Mutations in a minibinder against ferric uptake regulation protein

The target was the ferric uptake regulation protein from Eubacteriales.

Target sequence: MPKYAEEILAAVTELQQHPTAEQVFLEMKREHPSIALGTVYKHLNGLAEEGLLLRITEQGSPDRYDRTERHDHLICSRCGKIADVHLPDIQSRIEHALGREILSYDLKIRYICPDCRKQEENNAEGGTQ

Starting binder sequence: SEEEEFERALRELLDRAEDILQNVQDEDEMDEEFMRLFSEVEERFSPREQREFKKRFTELLRRAEN

This is the structural model for those sequences.
Amino acid sequence: MPKYAEEILAAVTELQQHPTAEQVFLEMKREHPSIALGTVYKHLNGLAEEGLLLRITEQGSPDRYDRTERHDHLICSRCGKIADVHLPDIQSRIEHALGREILSYDLKIRYICPDCRKQEENNAEGGTQ
Amino acid sequence: SEEEEFERALRELLDRAEDILQNVQDEDEMDEEFMRLFSEVEERFSPREQREFKKRFTELLRRAEN
Repeated sequence: MPKYAEEILAAVTELQQHPTAEQVFLEMKREHPSIALGTVYKHLNGLAEEGLLLRITEQGSPDRYDRTERHDHLICSRCGKIADVHLPDIQSRIEHALGREILSYDLKIRYICPDCRKQEENNAEGGTQ
Repeated sequence: SEEEEFERALRELLDRAEDILQNVQDEDEMDEEFMRLFSEVEERFSPREQREFKKRFTELLRRAEN
């Protein structure tokens, strides 16, 4: 097994925040102070090429990495923050409702995150001063 | 010009990165070579130039995996 590959995979998977290579690097330095950023890039690229991680590319932004486990995203309509969610049995429920097998599904859920909900609650109370 | 100097330095450092990927087989040695390379990038390049280097380095990695 390559020296850092399992730990880098675990860092991406456990963070659940779609880290950049530099964010993974900072996590890896906690246990491996002498790790080079180039080494982290190499391992992330290798893991993505092997299909063990997903690479998310957006123009003008650093690549982000995500676990390959199926999961869904909650997107805050106020701040744009993305939270991961696992909704068990959704594929089975879709297949049951449709009466046929499906290959995959994508689910995008918009909500108002707890931080923004608290902010809106505070603004409503402050508005009555 | 400063742009010409940047382009020369960028190509030099990317050539070193490619050489490391193609010719260094030992993982610990490769890690040491990358440490030296990325330290030099931080020393010689502005933040904007460092982002361009990192972008090109990622492209280089994809080609090297083929």

All structures and binding outcomes described here were computed predictions, not measurements.

1. Asp31→Asn, in binder helix 2, came out far ahead of the starting design in the prediction and became the incumbent. The starting design had no reliable placement on the target. Asn31 hydrogen-bonded to target Thr39 and the backbone of loop residues Ser34 and Ala36, and rested against Ile35. Unlike a carboxylate, an amide can donate hydrogen bonds as well as accept them, which probably suited this loop.

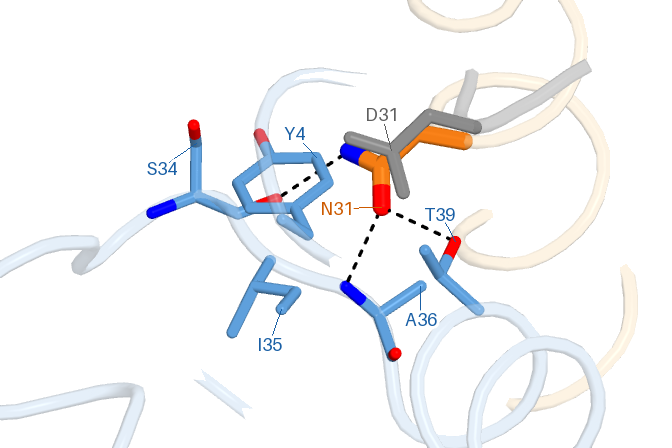
Asp31→Asn, with the old side chain gray, the new one orange and target residues, including Ser34, Ala36 and Thr39, blue. These views use one predicted model apiece and draw its polar contacts as dashes; the text follows the consensus of the predictions, so the two can differ.

2. Glu27→Asn/Glu65→Ile fell far behind the incumbent in the prediction and could not be placed reliably. In helix 2, Glu27 had hydrogen-bonded to target His43 and the Lys3 backbone; in helix 3, Glu65 had touched target Glu49. Losing the bonds of Glu27 was a plausible cause, although neither mutation was tested alone.

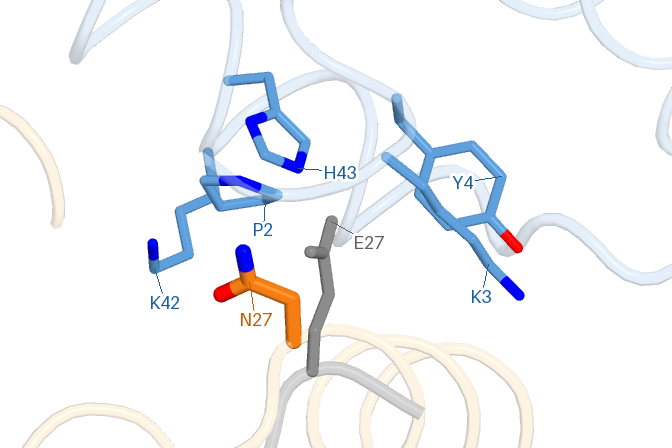
Glu27→Asn, overlaid on the incumbent's pose, with target Lys3, Tyr4 and His43.

3. The prediction put Leu21→Ile/Asn31→Val/Phe38→Leu/Arg62→His far behind. No dependable complex emerged from these mutations, which spanned all three helices. Leu21 had touched target Lys42, Phe38 had covered target Leu37 and Gly38, and Arg62 had paired with target Asp63. Valine could not supply the side-chain hydrogen bonds of Asn31, but its share of the loss was unresolved.

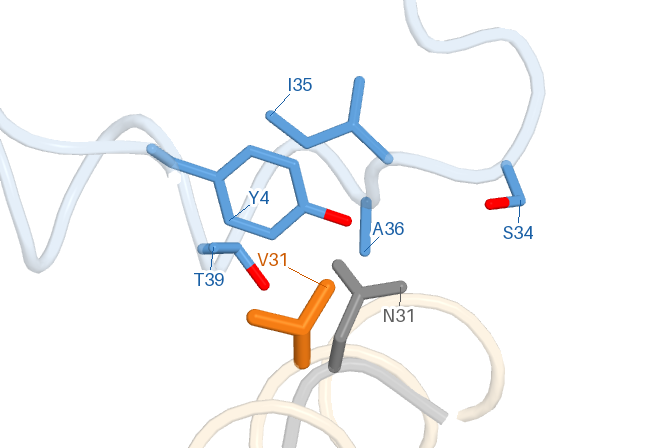
Asn31→Val, overlaid on the incumbent's pose, with target Ser34, Ala36 and Thr39.

4. Leu61→Met, in helix 3, came out far behind in the prediction. Leucine had nestled among Tyr41, Lys42 and Asn45 on a target helix, and replacing it was enough to leave the binder's placement uncertain. The site may have been poorly suited to a longer, more flexible side chain.

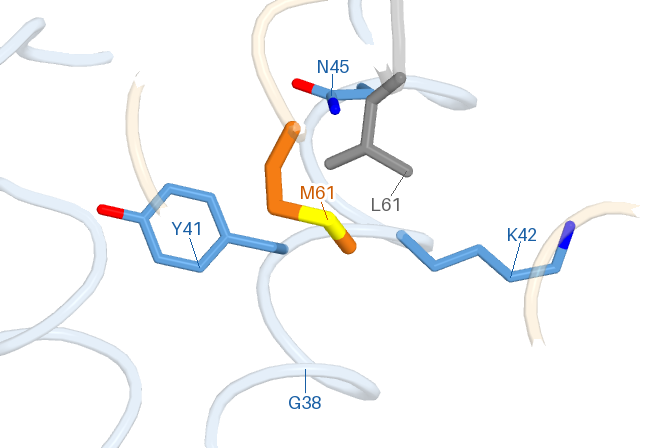
Leu61→Met with target Tyr41, Lys42 and Asn45.

5. With Met35→Val/Phe38→Ala/Lys54→Met/Thr58→Arg, the variant finished behind in the prediction. In helix 2, Val35 only grazed the target loop, and Ala38 lost the phenylalanine's contact with target Leu37 and Gly38. In helix 3, Met54 and Arg58 lay against target Leu37 and Tyr41, respectively, but the salt bridge from Lys54 to target Glu22 was gone. The new packing apparently did not offset the losses.

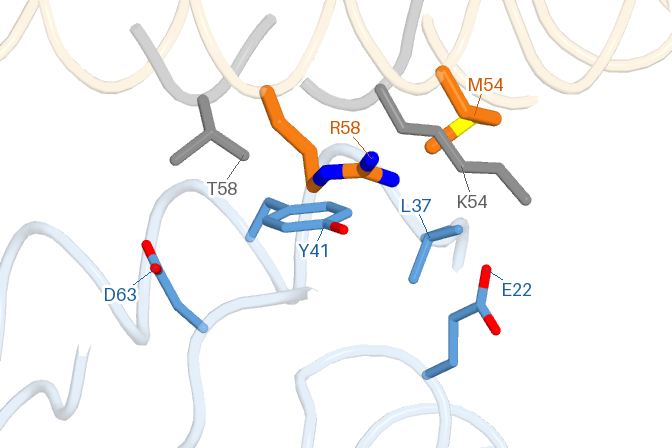
Lys54→Met/Thr58→Arg with target Glu22, Leu37 and Tyr41.

6. Thr58→Ser/Leu61→Thr came out ahead in the prediction and was carried forward. Thr58 had scarcely reached the target, whereas Ser58 met target Tyr41 and hydrogen-bonded to Asn45 through both backbone and side chain. Thr61 kept the contacts with target Tyr41 and Lys42 and bonded to Asn45 through its hydroxyl instead of its backbone. Small polar side chains may have let helix 3 sit closer.

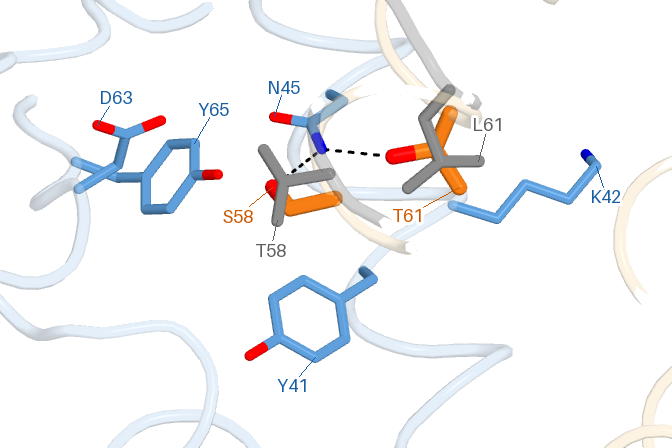
Thr58→Ser/Leu61→Thr with target Tyr41, Lys42 and Asn45.

7. Asn31→Lys/Glu65→Gly ended far behind in the prediction, with no credible docking arrangement. Lysine was probably too long to reproduce the bonds of Asn31 to the target loop. Glycine removed a side chain that had touched target Gly46 and may also have loosened the end of helix 3.

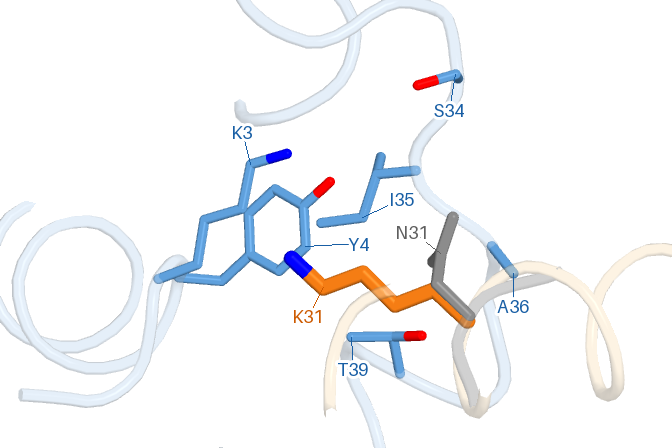
Asn31→Lys, overlaid on the incumbent's pose, with target Ser34, Ala36 and Thr39.

8. Met30→Gln/Met35→Asn, both in helix 2, moved ahead in the prediction and became the incumbent. The methionines had simply rested on target Lys42 and Ala36. The amides preserved those contacts and added hydrogen bonds, from Gln30 to target Lys42 and from Asn35 to the target Ser34 backbone. Together they seemed a better match for this polar surface.

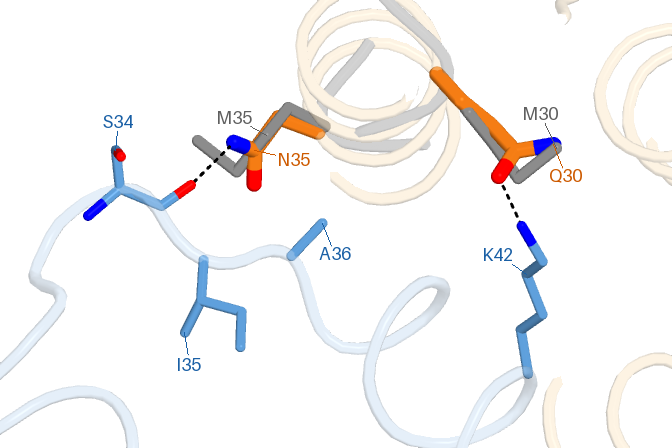
Met30→Gln/Met35→Asn with target Ser34, Ala36 and Lys42.

9. Arg62→Ala, in helix 3, came out about level in the prediction and was not retained. Alanine still touched target Asn45 but gave up the salt bridge to Asp63. It also removed a positive charge near target Arg55, so lost attraction and relieved repulsion may have roughly cancelled.

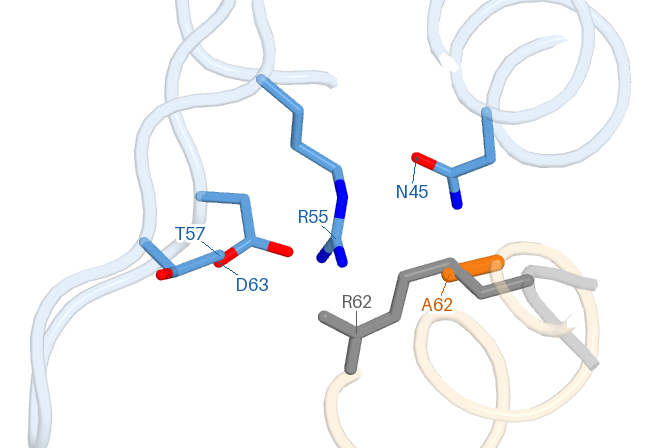
Arg62→Ala with target Asn45, Arg55 and Asp63.

10. The prediction left Glu27→Asp/Asn31→Arg/Ser58→Asp/Asn66→Ser far behind, without a trustworthy placement. The binder's terminal Asn66 had only brushed target Glu49, but Glu27, Asn31 and Ser58 had hydrogen-bonded to target partners including His43, Thr39 and Asn45, respectively. Changing their length or charge together probably disrupted that network.

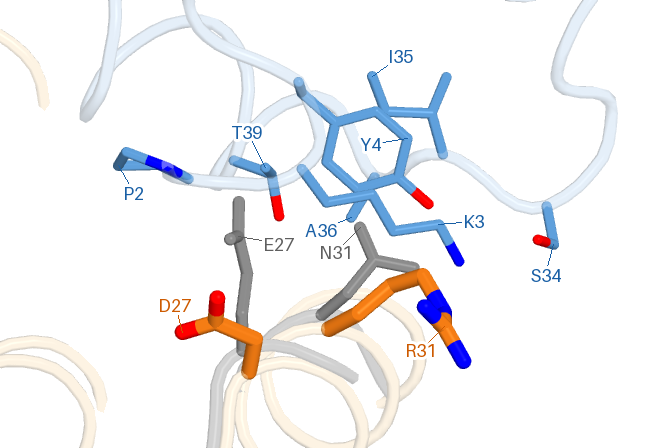
Glu27→Asp/Asn31→Arg, overlaid on the incumbent's pose, with target Tyr4, Ser34 and Thr39.

11. Glu27→Asp/Ser58→Ala came out far behind in the prediction. The shorter Asp27 bonded to the target Lys3 backbone but no longer reached His43 or Tyr4. Ala58 retained its contact with target Tyr41 and its backbone bond to Asn45, but lacked the hydroxyl bond. These seemingly conservative mutations suggested that one or both of the original side-chain bonds mattered.

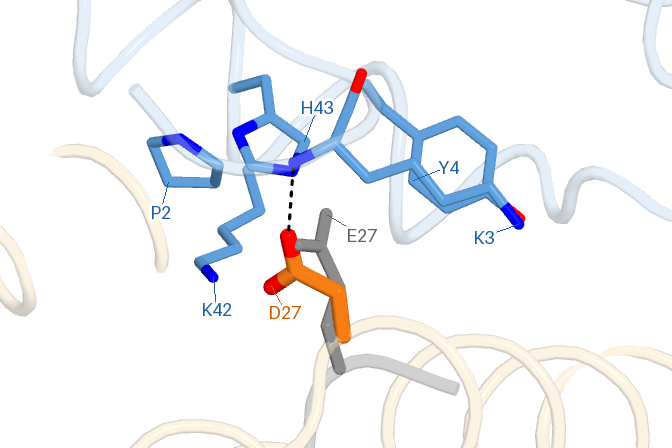
Glu27→Asp with target Lys3, Tyr4 and His43.

12. Phe38→Asp/Phe57→Glu trailed far behind in the prediction. The rings, on helices 2 and 3, had together covered target Leu37, Gly38 and Tyr41. Asp38 bonded to the target Leu37 backbone and Glu57 still met Tyr41, but neither covered Gly38, and binder Ser58 lost its side-chain bond to target Asn45. Carboxylates were probably poor partners for this largely nonpolar patch.

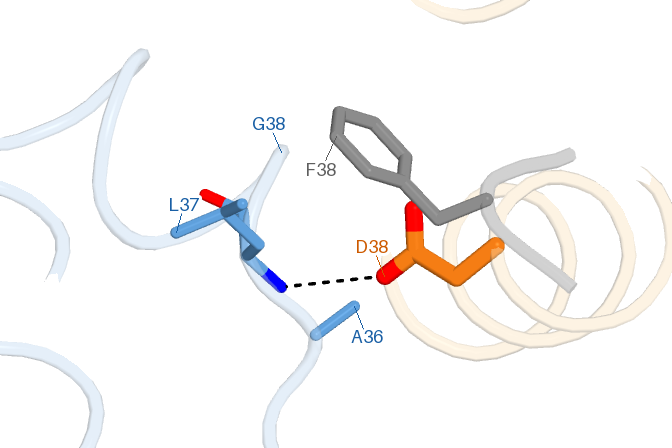
Phe38→Asp with target Ala36, Leu37 and Gly38.

13. In the prediction, Glu27→Asp/Phe34→Leu/Phe38→Arg/Phe57→Ala landed far behind and yielded no well-defined complex. It removed the phenylalanines around target Gly38, where the absence of a side chain left room for flat rings. It also shortened the partner of target His43, so the loss could not be assigned to the rings alone.

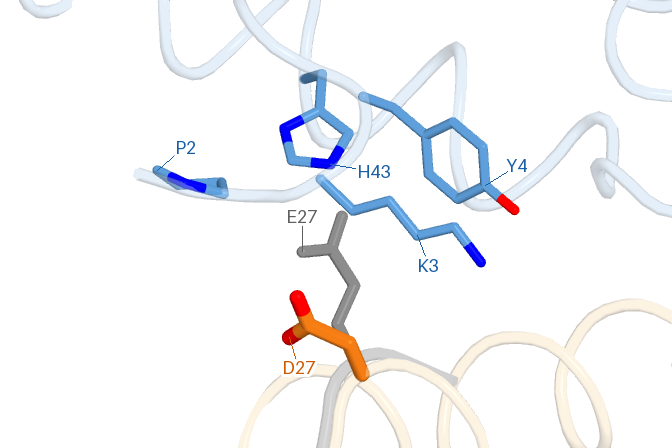
Glu27→Asp, overlaid on the incumbent's pose, with target Lys3, Tyr4 and His43.

14. Phe34→Leu/Asn35→Trp/Phe38→Gln/Lys54→Phe came out behind in the prediction. Leu34 only skimmed target Gly38 and Thr39, and Gln38 exchanged ring packing for a bond to the target Leu37 backbone. Trp35 and Phe54 stayed in contact but forfeited, respectively, the hydrogen bond to target Ser34 and the salt bridge to Glu22. Aromatic bulk at new positions apparently could not replace the original interactions.

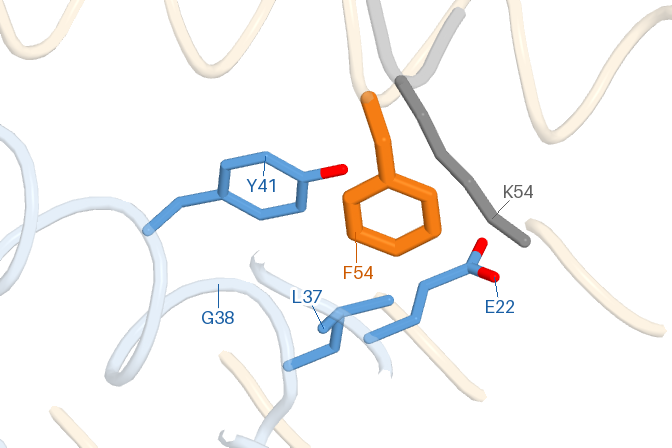
Lys54→Phe with target Glu22, Leu37 and Tyr41.

15. The prediction placed Glu7→Gln/Leu14→Met/Glu65→Ala/Asn66→Gln ahead, making it the incumbent. Positions 7 and 14, in helix 1, made no persistent target contact before or after. Ala65 lost contact with target Gly46 but stayed against Glu49, which the longer Gln66 now met more fully. Removing a negative charge beside Glu49 may have helped, though the contacts did not clearly explain the gain.

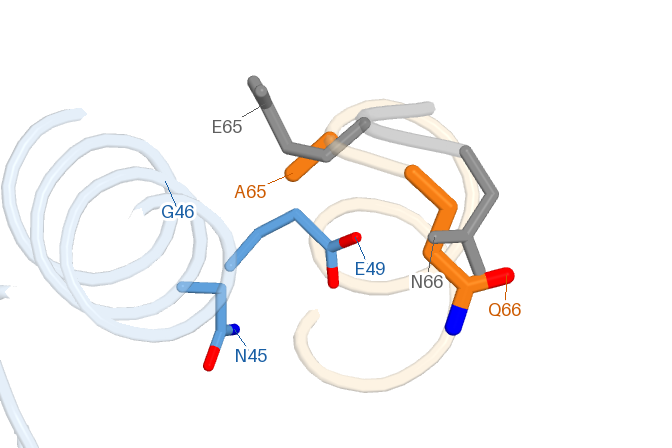
Glu65→Ala/Asn66→Gln with target Asn45, Gly46 and Glu49.

16. Glu27→Met/Ala65→Ser fell behind in the prediction. Met27 touched target Pro2 but lost the glutamate's hydrogen bonds to His43 and the Lys3 backbone. Ser65 met target Glu49 as alanine had, making position 27 the likelier cause.

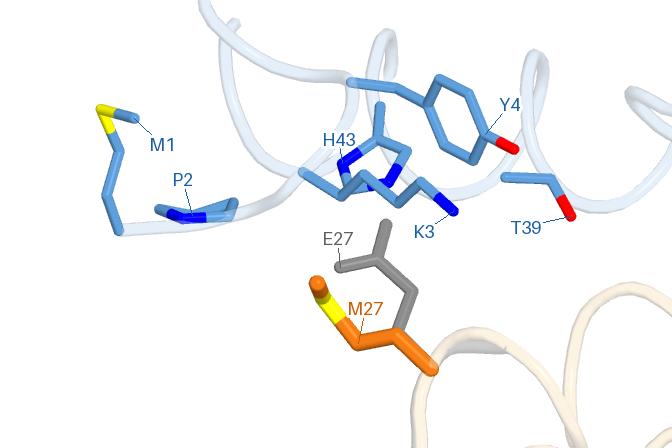
Glu27→Met with target Pro2, Lys3 and His43.

17. Gln30→Tyr/Ser58→Tyr/Arg62→Phe/Gln66→Tyr came out behind in the prediction. Tyr30 hydrogen-bonded to target His43 instead of Lys42, and Tyr58 to target Asp63 and Tyr65 instead of Asn45. Phe62 kept the arginine's packing, Tyr66 left target Glu49, and binder Lys54 lost its salt bridge. The larger rings found new partners but may have disturbed the existing fit.

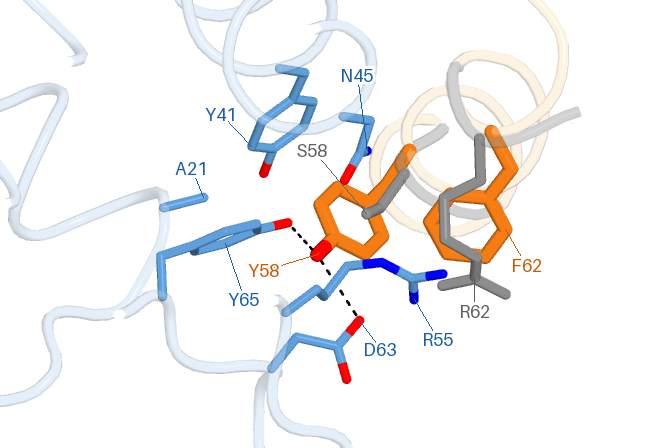
Ser58→Tyr/Arg62→Phe with target Asn45, Arg55, Asp63 and Tyr65.

Variant 15 was the best design overall, far ahead of the start in the prediction and with a confidently modelled interface. It carried Glu7→Gln/Leu14→Met/Met30→Gln/Asp31→Asn/Met35→Asn/Thr58→Ser/Leu61→Thr/Glu65→Ala/Asn66→Gln.

Final binder sequence: SEEEEFQRALRELMDRAEDILQNVQDEDEQNEEFNRLFSEVEERFSPREQREFKKRFSELTRRAAQ

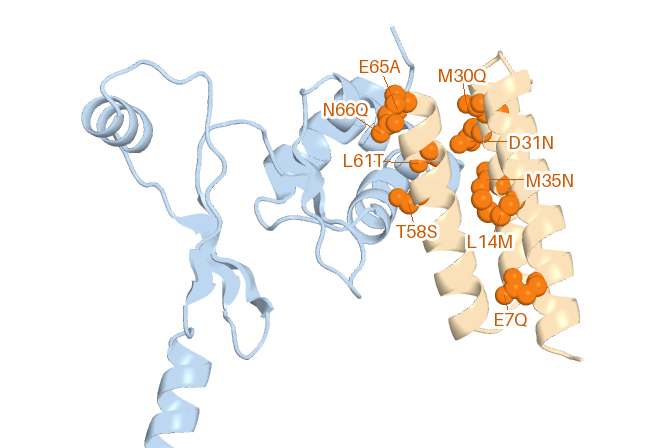
The final complex, with the target pale blue, the binder pale orange and side chains differing from the start as orange spheres.

The predictions favored an interface carried by binder helices 2 and 3, with Phe34, Phe38 and Phe57 covering the target around Gly38 and polar groups surrounding them. Asn31, bonded to target Thr39 and the adjacent loop, had the clearest individual support. Combined mutations pointed to glutamate at binder position 27 for target His43, amides at 30 and 35 for target Lys42 and Ser34, lysine at 54 for target Glu22, and small hydroxyl side chains at 58 and 61 for target Asn45. Binder position 62 tolerated alanine. The predictions disfavored aspartate at 31 and methionine at 61, as well as variants that otherwise replaced Asn31, shortened or neutralized Glu27, or exchanged the central phenylalanines for smaller or charged residues.